Client: What is the target, and where does the antibody sit?

Consultant: It is an HD domain protein from unclassified Caudoviricetes. The Fv is modelled against helices and loops that mix acidic and hydrophobic side chains. All structures and binding effects here are predictions, not experimental findings.

Client: The target sequence is: MDQVLKAQMVAQFYHGDQKHGGYPYEYHLEMVVKKVEDLYPESPKLKLLQQVAWLHDVVEDTDIDPQFLLEEFGAEVTNAVMVVSKIEGEDLYDYYDRVATNKLAFKVKVADTLSNLEQSCKESMTKRIFKYTNQIQELYGRK

The starting Fv is: VH: EVQLVESGGGLVQPGGSLRLSCAASGLTISSYSMRWVRQAPGKGLEWVSLINSRGLIRYADSVKGRFIISRHNSKNILYLQMNSLRAEDTAVYFCARHGYLDSRYVWGQGTAVTVSA VL: DIQLTQSPSFLSASVGDRVTITCRASQGFSYLYAWYQQKPGRAPKLLIYAASRLQSGVPSRFSGSGSGTVFTLTISSLQPEDFATYYCQQAFSYDLTFGQGTKLEIK

In silico complex, binder last:
Amino acid sequence: MDQVLKAQMVAQFYHGDQKHGGYPYEYHLEMVVKKVEDLYPESPKLKLLQQVAWLHDVVEDTDIDPQFLLEEFGAEVTNAVMVVSKIEGEDLYDYYDRVATNKLAFKVKVADTLSNLEQSCKESMTKRIFKYTNQIQELYGRK
Amino acid sequence: EVQLVESGGGLVQPGGSLRLSCAASGLTISSYSMRWVRQAPGKGLEWVSLINSRGLIRYADSVKGRFIISRHNSKNILYLQMNSLRAEDTAVYFCARHGYLDSRYVWGQGTAVTVSA
Amino acid sequence: DIQLTQSPSFLSASVGDRVTITCRASQGFSYLYAWYQQKPGRAPKLLIYAASRLQSGVPSRFSGSGSGTVFTLTISSLQPEDFATYYCQQAFSYDLTFGQGTKLEIK
């Protein structure tokens, strides 16, 4: 099975009826994947980036088992998903520091942040615009 | 407040059966990975079984084929059906909610099972 | 099949001592490790999750550290209520493997 398609199917299955801003969560994930493709079209790891983008919230938002990710997607994808997953109550600076340690996780988090910023601008959600603008600055401040 | 309360333990003869229940409050069992963990007298903790929100079920090798984990979603109860019980199944059985990235690891107080002739 | 080996298995210490318990995993899996305290007749109590994060309500004298295959639990100044058995746990695999335990006794 194509690994990017498998990642999409696993994400859809575990997120289920979850919503993001009133839309199915799959819509958000698709926008992040498209942003990855737009930002990093020449990356030799584009297929891995696409897999991480589809899966980047499954551990954070669902009860998927990390061993399942390892078995289906391998260590590189799984490690990036674990790094990009925010631990409950984690200090945001500690989280950004951790994300910066993994190139796949960093790139996917940038794509995630830009996708959310774009949507926030379309909806005129000022607090979210400030949030995601600050998040981009914090991420790039660590590179 | 989240609480897990186990019941159904007791004394049973080898080869017998027993069904444990875990009633949950403040937590929707069907939304989380739920587990049974046991502890034999004077021994350490041993994982027994899990069921997650998507119906993935796993068992320890020592109980596979004899124990059946299940849940009743509308009653919010987790079950462990224990068949063909052996002396080595003697333990306190805990039900637990286990997370991966959060601090909401919740354990019940346990229910004692004694398998003795 | 992940195996967790704790050292020491038994520890005798005095109030005020600094104690360290080590957990060695047969395979390294991310930061998904936890430490539990258990007193006789009681359910295990979570102390540390995600290798180093202190559970709410747990005293700050407890700390966790480590990565890969080696993780430690440290109690900076032992108190009378800290005499218990301590377990490490990996939370990456389905089976939630536990270490064999470390019994901490008063000297």

Consultant: Numbering is sequential along each chain. Antibody residues are marked heavy or light; the rest are the target's.

Client: Take heavy p.Arg54Lys + p.Tyr100Arg + p.Ser103Pro with light p.Arg53Lys. What do the originals touch, and what happens?

Consultant: Heavy Arg54 hydrogen-bonds to the Phe13 and Tyr14 backbone, heavy Tyr100 to Asp65, heavy Ser103 to Glu88, and light Arg53 to the Gly89 backbone. The design ranks lower than the start, our incumbent. The antibody shifts: heavy Arg100 bonds to the Glu60 and Thr62 backbone, and light Lys53 pairs with Asp94. Heavy Lys54 keeps only packing, heavy Pro103 loses steady contact, and heavy Arg35 loses its Asp65 salt bridge. These losses may outweigh the gains.

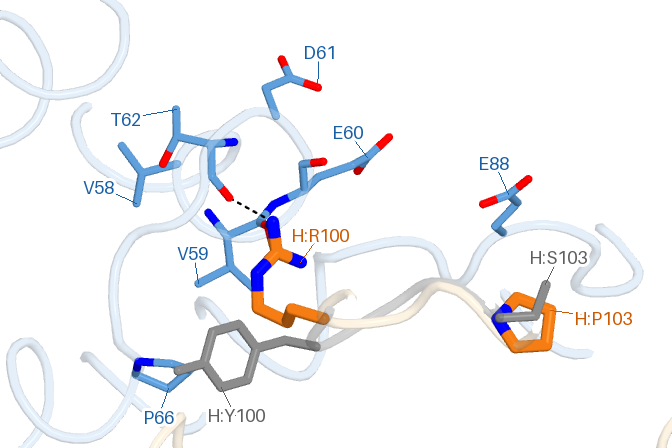
Heavy p.Tyr100Arg + p.Ser103Pro near Glu60, Thr62 and Glu88, with old side chains gray, new ones orange and target residues blue. Dashes in these pictures mark polar contacts in a single prediction; only those that persist from model to model count as bonds in the text.

Client: What about heavy p.Ser33Asp + p.Ser53Ile + p.Leu101Phe with light p.Tyr31His?

Consultant: Heavy Ser33 grazes Asp63, to which heavy Ser53 hydrogen-bonds. Heavy Leu101 nestles among Val59, Glu60, Ser85 and Ile87; light Tyr31 meets Met82, Ile87 and Arg98. The set is predicted to be very harmful, leaving no reliable placement. Repulsion from Asp63 and crowding by phenylalanine are plausible causes.

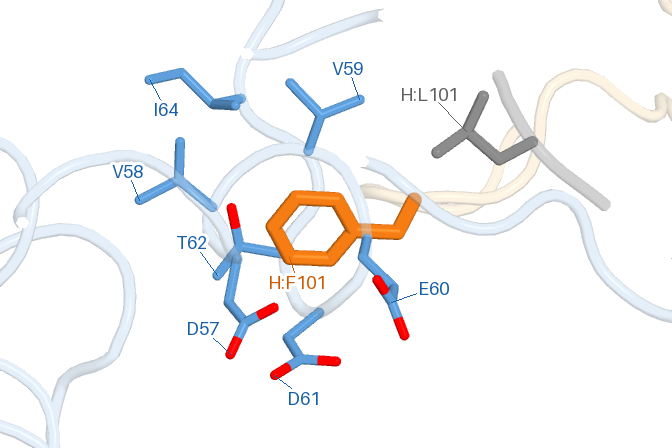
Heavy p.Leu101Phe near Val59 and Glu60, overlaid on the incumbent's pose.

Client: And heavy p.Tyr100Lys alone?

Consultant: This CDR-H3 tyrosine bonds to Asp65 and rests against it and Pro66. Lysine ranks lower. It only skims Val59, Thr62 and Asp63, while heavy Leu101 loses its backbone bond with Glu88. Positive charge alone apparently cannot replace the ring's contacts.

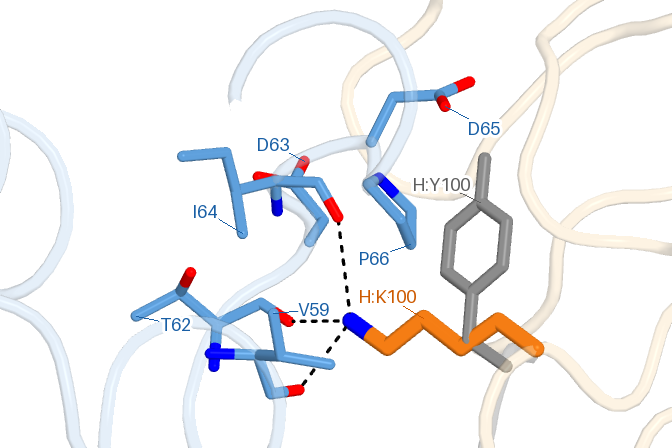
Heavy p.Tyr100Lys beside Asp63, Asp65 and Pro66.

Client: How does heavy p.Asn52Tyr + p.Ser53Asn with light p.Ala50Leu + p.Ser93Leu fare?

Consultant: Heavy Asn52 brushes Tyr14, Asp63 and Asp65, and heavy Ser53 bonds to Asp63. Light Ala50 lies against Ile87; light Ser93 grazes Gln67. This ranks far lower, without a dependable pose. Every replacement is larger, so crowding may be responsible.

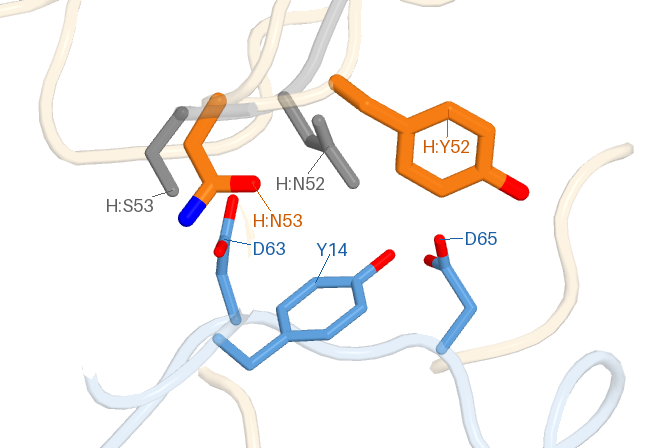
Heavy p.Asn52Tyr + p.Ser53Asn near Tyr14, Asp63 and Asp65, overlaid on the incumbent's pose.

Client: Consider heavy p.Tyr32Gly + p.Arg35Lys + p.Ser53Thr with light p.Tyr49Phe.

Consultant: Heavy Tyr32 skims Asp63, heavy Ser53 bonds to it, and heavy Arg35 forms the Asp65 salt bridge. Light Tyr49 brushes Ile87 and Glu88. Together the mutations are predicted to be strongly harmful, and the docking becomes uncertain. Perhaps even conservative swaps disturb the bonding around the two aspartates.

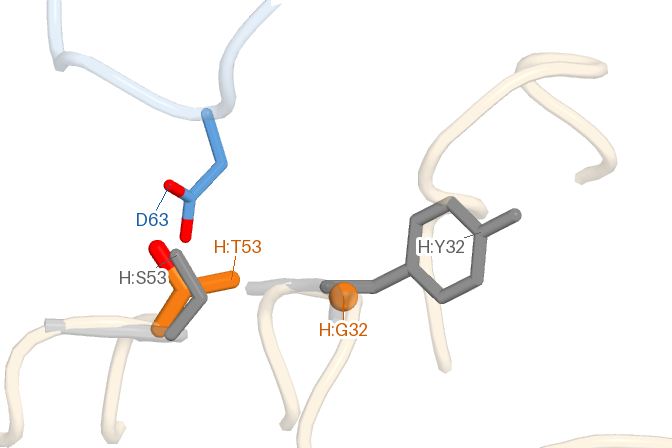
Heavy p.Tyr32Gly + p.Ser53Thr near Asp63, overlaid on the incumbent's pose.

Client: What does light p.Tyr49Val do by itself?

Consultant: That framework tyrosine has only glancing contact with Ile87 and Glu88. Valine is predicted to be harmless, ranking about level, so the incumbent stays. It makes no lasting contact, and heavy Leu101 leaves Glu60. The ring seems dispensable in this background.

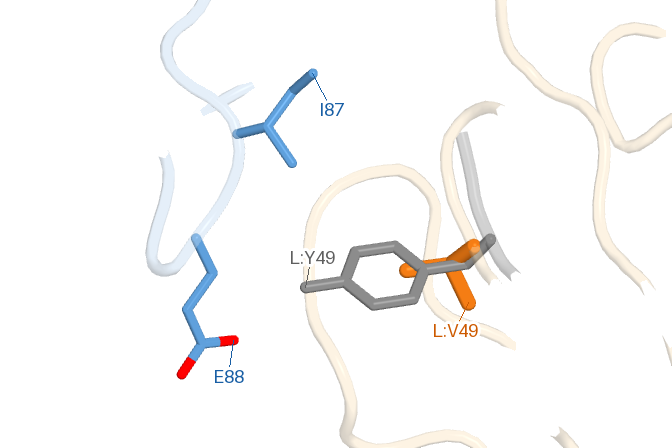
Light p.Tyr49Val beside Ile87 and Glu88.

Client: And heavy p.Arg35Met + p.Tyr100Val + p.Arg104Tyr with light p.Tyr94Pro?

Consultant: Heavy Arg35 and heavy Tyr100 engage Asp65, and heavy Arg104 pairs with Glu88. Light Tyr94 lies on Asp65 and Gln67, its backbone bonding to the latter. The design ranks far lower, with no trustworthy complex. Removing both charges probably hurts, and proline cannot donate a backbone hydrogen bond.

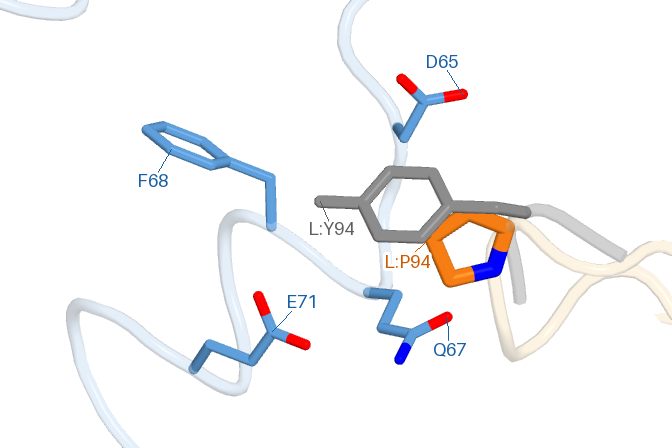
Light p.Tyr94Pro near Asp65 and Gln67, overlaid on the incumbent's pose.

Client: What of heavy p.Ser33Lys + p.Ser53Arg + p.Asp102His with light p.Phe92Tyr?

Consultant: Both serines adjoin Asp63, and heavy Asp102 touches the like-charged Glu88. Light Phe92 covers Pro66, Leu70 and Thr78 and shares a backbone bond with Gln67. The combination is predicted to be very harmful, and no clear pose emerges. Long cations may not fit beside Asp63 despite their complementary charge.

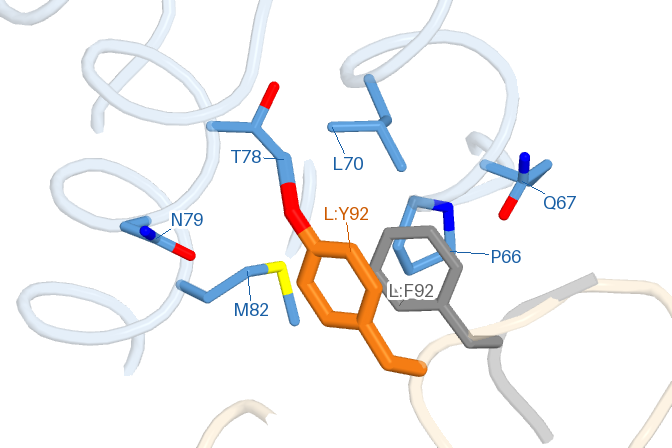
Light p.Phe92Tyr among Pro66, Leu70, Thr78 and Met82.

Client: How about heavy p.Ser33Ala + p.Asn52Asp + p.Tyr100Arg with light p.Ser30Asp?

Consultant: Heavy Ser33 and heavy Asn52 graze Asp63, heavy Tyr100 bonds to Asp65, and light Ser30 touches Met82. This ranks much lower and cannot be placed reliably. The acidic site may repel the added carboxylates.

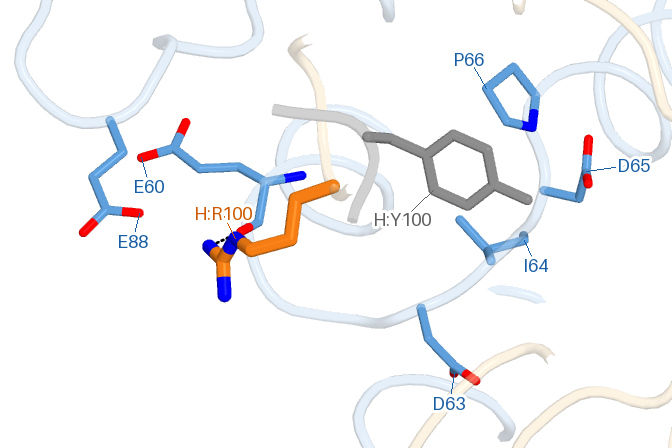
Heavy p.Tyr100Arg near Glu60, Asp63 and Asp65.

Client: Take heavy p.Tyr100Arg + p.Leu101His + p.Ser103Lys with light p.Phe92Asn.

Consultant: Both aromatic rings rest on Pro66, heavy Leu101 touches Val59 and Ile87, and heavy Ser103 bonds to Glu88. The design ranks far lower, its pose unresolved. Polar replacements for leucine and phenylalanine probably sacrifice hydrophobic packing.

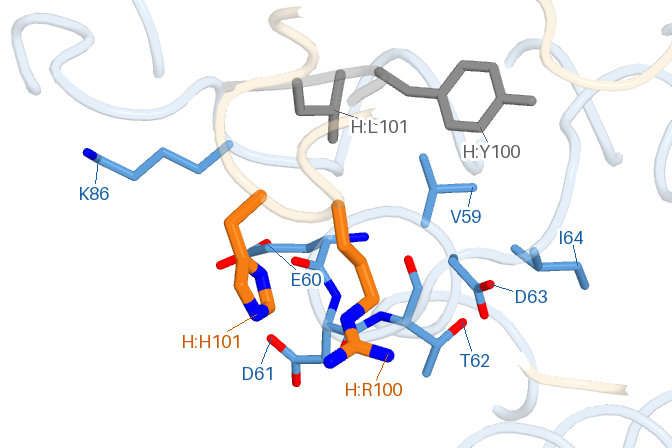
Heavy p.Tyr100Arg + p.Leu101His near Val59, Glu60 and Thr62, overlaid on the incumbent's pose.

Client: And heavy p.Ser31Lys + p.Arg54Lys + p.Arg104Lys with light p.Arg53Lys?

Consultant: Heavy Ser31 has no stable contact. Heavy Arg54 bonds to Phe13 and Tyr14, heavy Arg104 to Glu88, and light Arg53 to Gly89. The set is predicted to be helpful and becomes the incumbent. Heavy Lys31 grazes Asp63, heavy Lys54 keeps only packing, heavy Lys104 disengages, and light Lys53 meets Glu90. Heavy Ser33 gains a bond to Asp65, and light Phe29 reaches Ala75. Extra positive charge may suit the site, but no mutation can be singled out.

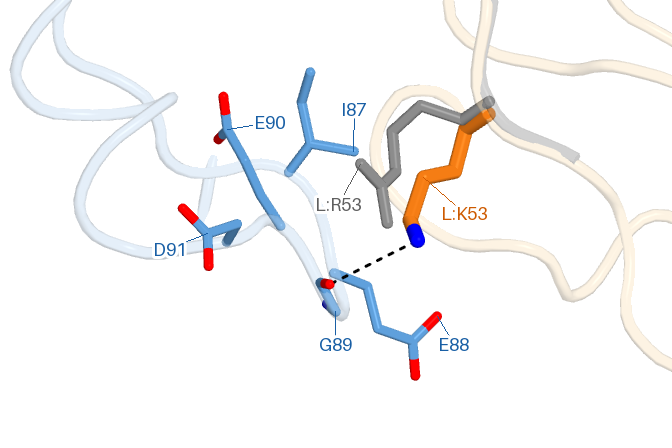
Light p.Arg53Lys near Ile87, Gly89 and Glu90.

Client: From there, what about light p.Phe29Tyr + p.Leu32Gly + p.Ser93Asp + p.Tyr94Val?

Consultant: Light Phe29 covers Leu70, Ala75, Thr78 and Asn79; light Leu32 covers Pro66 and Met82. Light Ser93 skims Gln67, and light Tyr94 contacts Asp65 and Gln67. This ranks far lower, with no convincing placement, possibly because the smaller side chains leave gaps against the target.

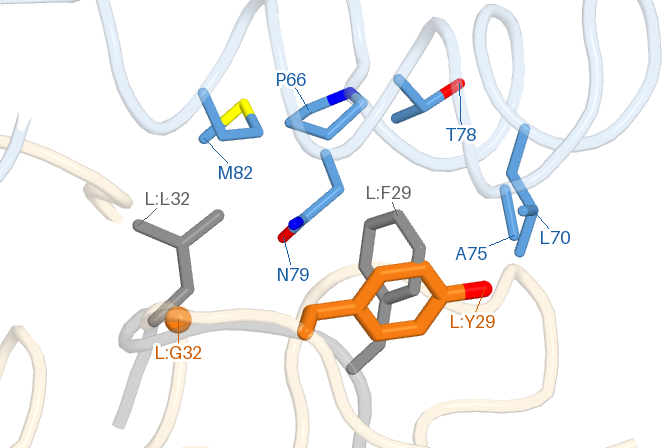
Light p.Phe29Tyr + p.Leu32Gly near Pro66, Leu70 and Met82.

Client: Consider heavy p.Tyr100Arg + p.Tyr105Gly with light p.Tyr33Leu + p.Ala91Leu.

Consultant: Of the originals, only heavy Tyr100 has steady contacts, with Asp65 and Pro66. The design ranks higher and takes over as incumbent. Heavy Arg100 bonds to the Val59, Thr62 and Ile64 backbone and leans on Asp63, while light Leu91 brushes Pro66. Heavy Lys54 gains a bond to Phe13, and light Tyr49 settles against Ile87. However, heavy Leu101 leaves Ile87, and heavy Ser33 and heavy Asn52 lose their Asp65 bonds.

Arginine can donate to several carbonyls at once, which may suit this loop. Earlier designs carrying it rank lower, though, so any benefit seems to depend on the accompanying residues.

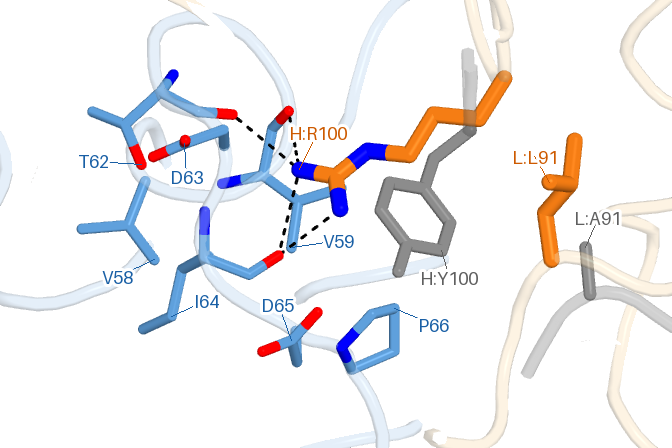
Heavy p.Tyr100Arg and light p.Ala91Leu near Val59, Thr62, Ile64 and Pro66.

Client: What does heavy p.Ser103Pro do alone?

Consultant: The serine bonds to Glu88 through both backbone and side chain. Its replacement is predicted to be harmless, with essentially no change in rank, and the incumbent keeps serine. Proline rests against Glu88, perhaps offsetting the lost bonds.

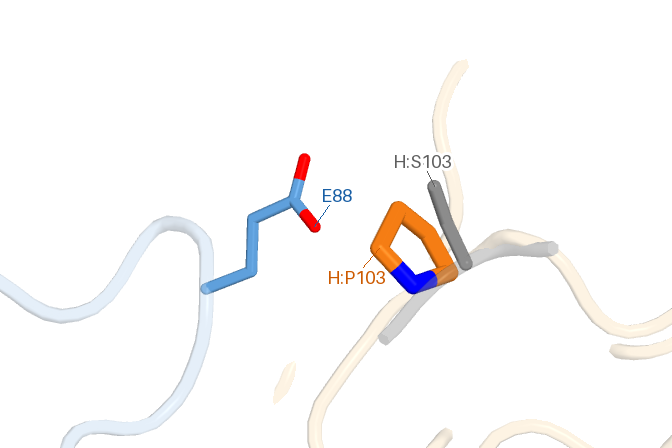
Heavy p.Ser103Pro beside Glu88.

Client: And heavy p.His98Asp?

Consultant: The histidine has no persistent target contact. The mutation is predicted to be helpful and joins the incumbent. Aspartate makes no steady contact either, but heavy Ser33 now bonds to Asp63, heavy Arg100 touches Pro66, and heavy Lys104 forms a salt bridge with Glu88. Light Leu32 and light Tyr94 lose packing against Pro66 and Gln67, respectively. The effect looks indirect, perhaps through the shape of CDR-H3.

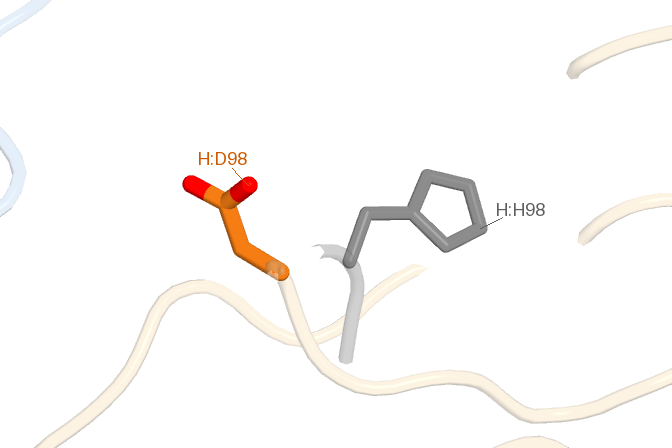
Heavy p.His98Asp, with no target residue close enough to draw.

Client: How does heavy p.Asn52Thr + p.Arg100Gln + p.Leu101Pro with light p.Phe92Val fare?

Consultant: Heavy Asn52 skims Tyr14 and Asp63, and heavy Arg100 holds the Val59, Thr62 and Ile64 backbone. Heavy Leu101 meets Val59 and Glu88; light Phe92 covers Pro66, Gln67 and Met82. The set is predicted to be very harmful, with no credible pose. Glutamine offers fewer donors, proline may break the Glu88 backbone bond, and valine probably covers too little.

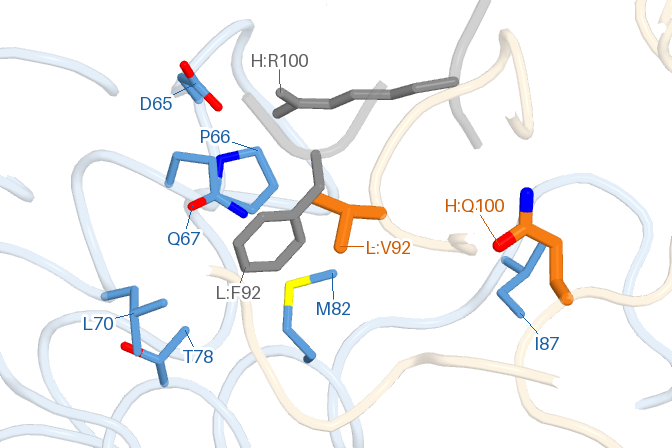
Heavy p.Arg100Gln and light p.Phe92Val near Asp65, Pro66 and Met82.

Client: Which design is best overall?

Consultant: The incumbent, which ranks far higher than the start. It carries heavy p.Ser31Lys + p.Arg54Lys + p.His98Asp + p.Tyr100Arg + p.Arg104Lys + p.Tyr105Gly and light p.Tyr33Leu + p.Arg53Lys + p.Ala91Leu, and its interface is confidently predicted.

Its sequence is: VH: EVQLVESGGGLVQPGGSLRLSCAASGLTISKYSMRWVRQAPGKGLEWVSLINSKGLIRYADSVKGRFIISRHNSKNILYLQMNSLRAEDTAVYFCARDGRLDSKGVWGQGTAVTVSA VL: DIQLTQSPSFLSASVGDRVTITCRASQGFSYLLAWYQQKPGRAPKLLIYAASKLQSGVPSRFSGSGSGTVFTLTISSLQPEDFATYYCQQLFSYDLTFGQGTKLEIK

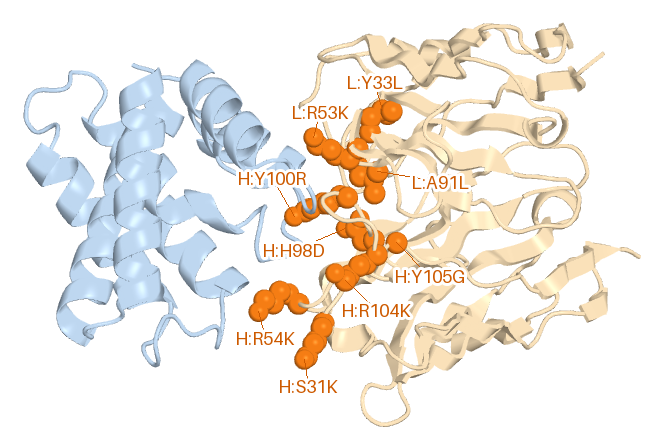
The whole final complex, with the target pale blue, the antibody pale orange and mutated side chains as orange spheres.

Client: So what does this target want from a binder?

Consultant: The predictions favor small hydrogen-bonding serines at heavy 33 and 53 beside Asp63 and, in this background, heavy Arg100 against the Val59 to Ile64 backbone. Heavy Leu101 supplies packing and a backbone bond to Glu88, which heavy Lys104 also engages. Aromatic light Tyr31 and light Phe92 together cover Met82, Ile87 and Pro66, while light Tyr94 lies on Asp65. Heavy Asp98, away from direct contact, is the only gain isolated by a single mutation.

They disfavor lysine at heavy 100. Less certainly, since those mutations come in groups, they also disfavor bulk or added acid at heavy 33, 52 and 53, and the loss of hydrophobic packing at heavy 101 and light 92.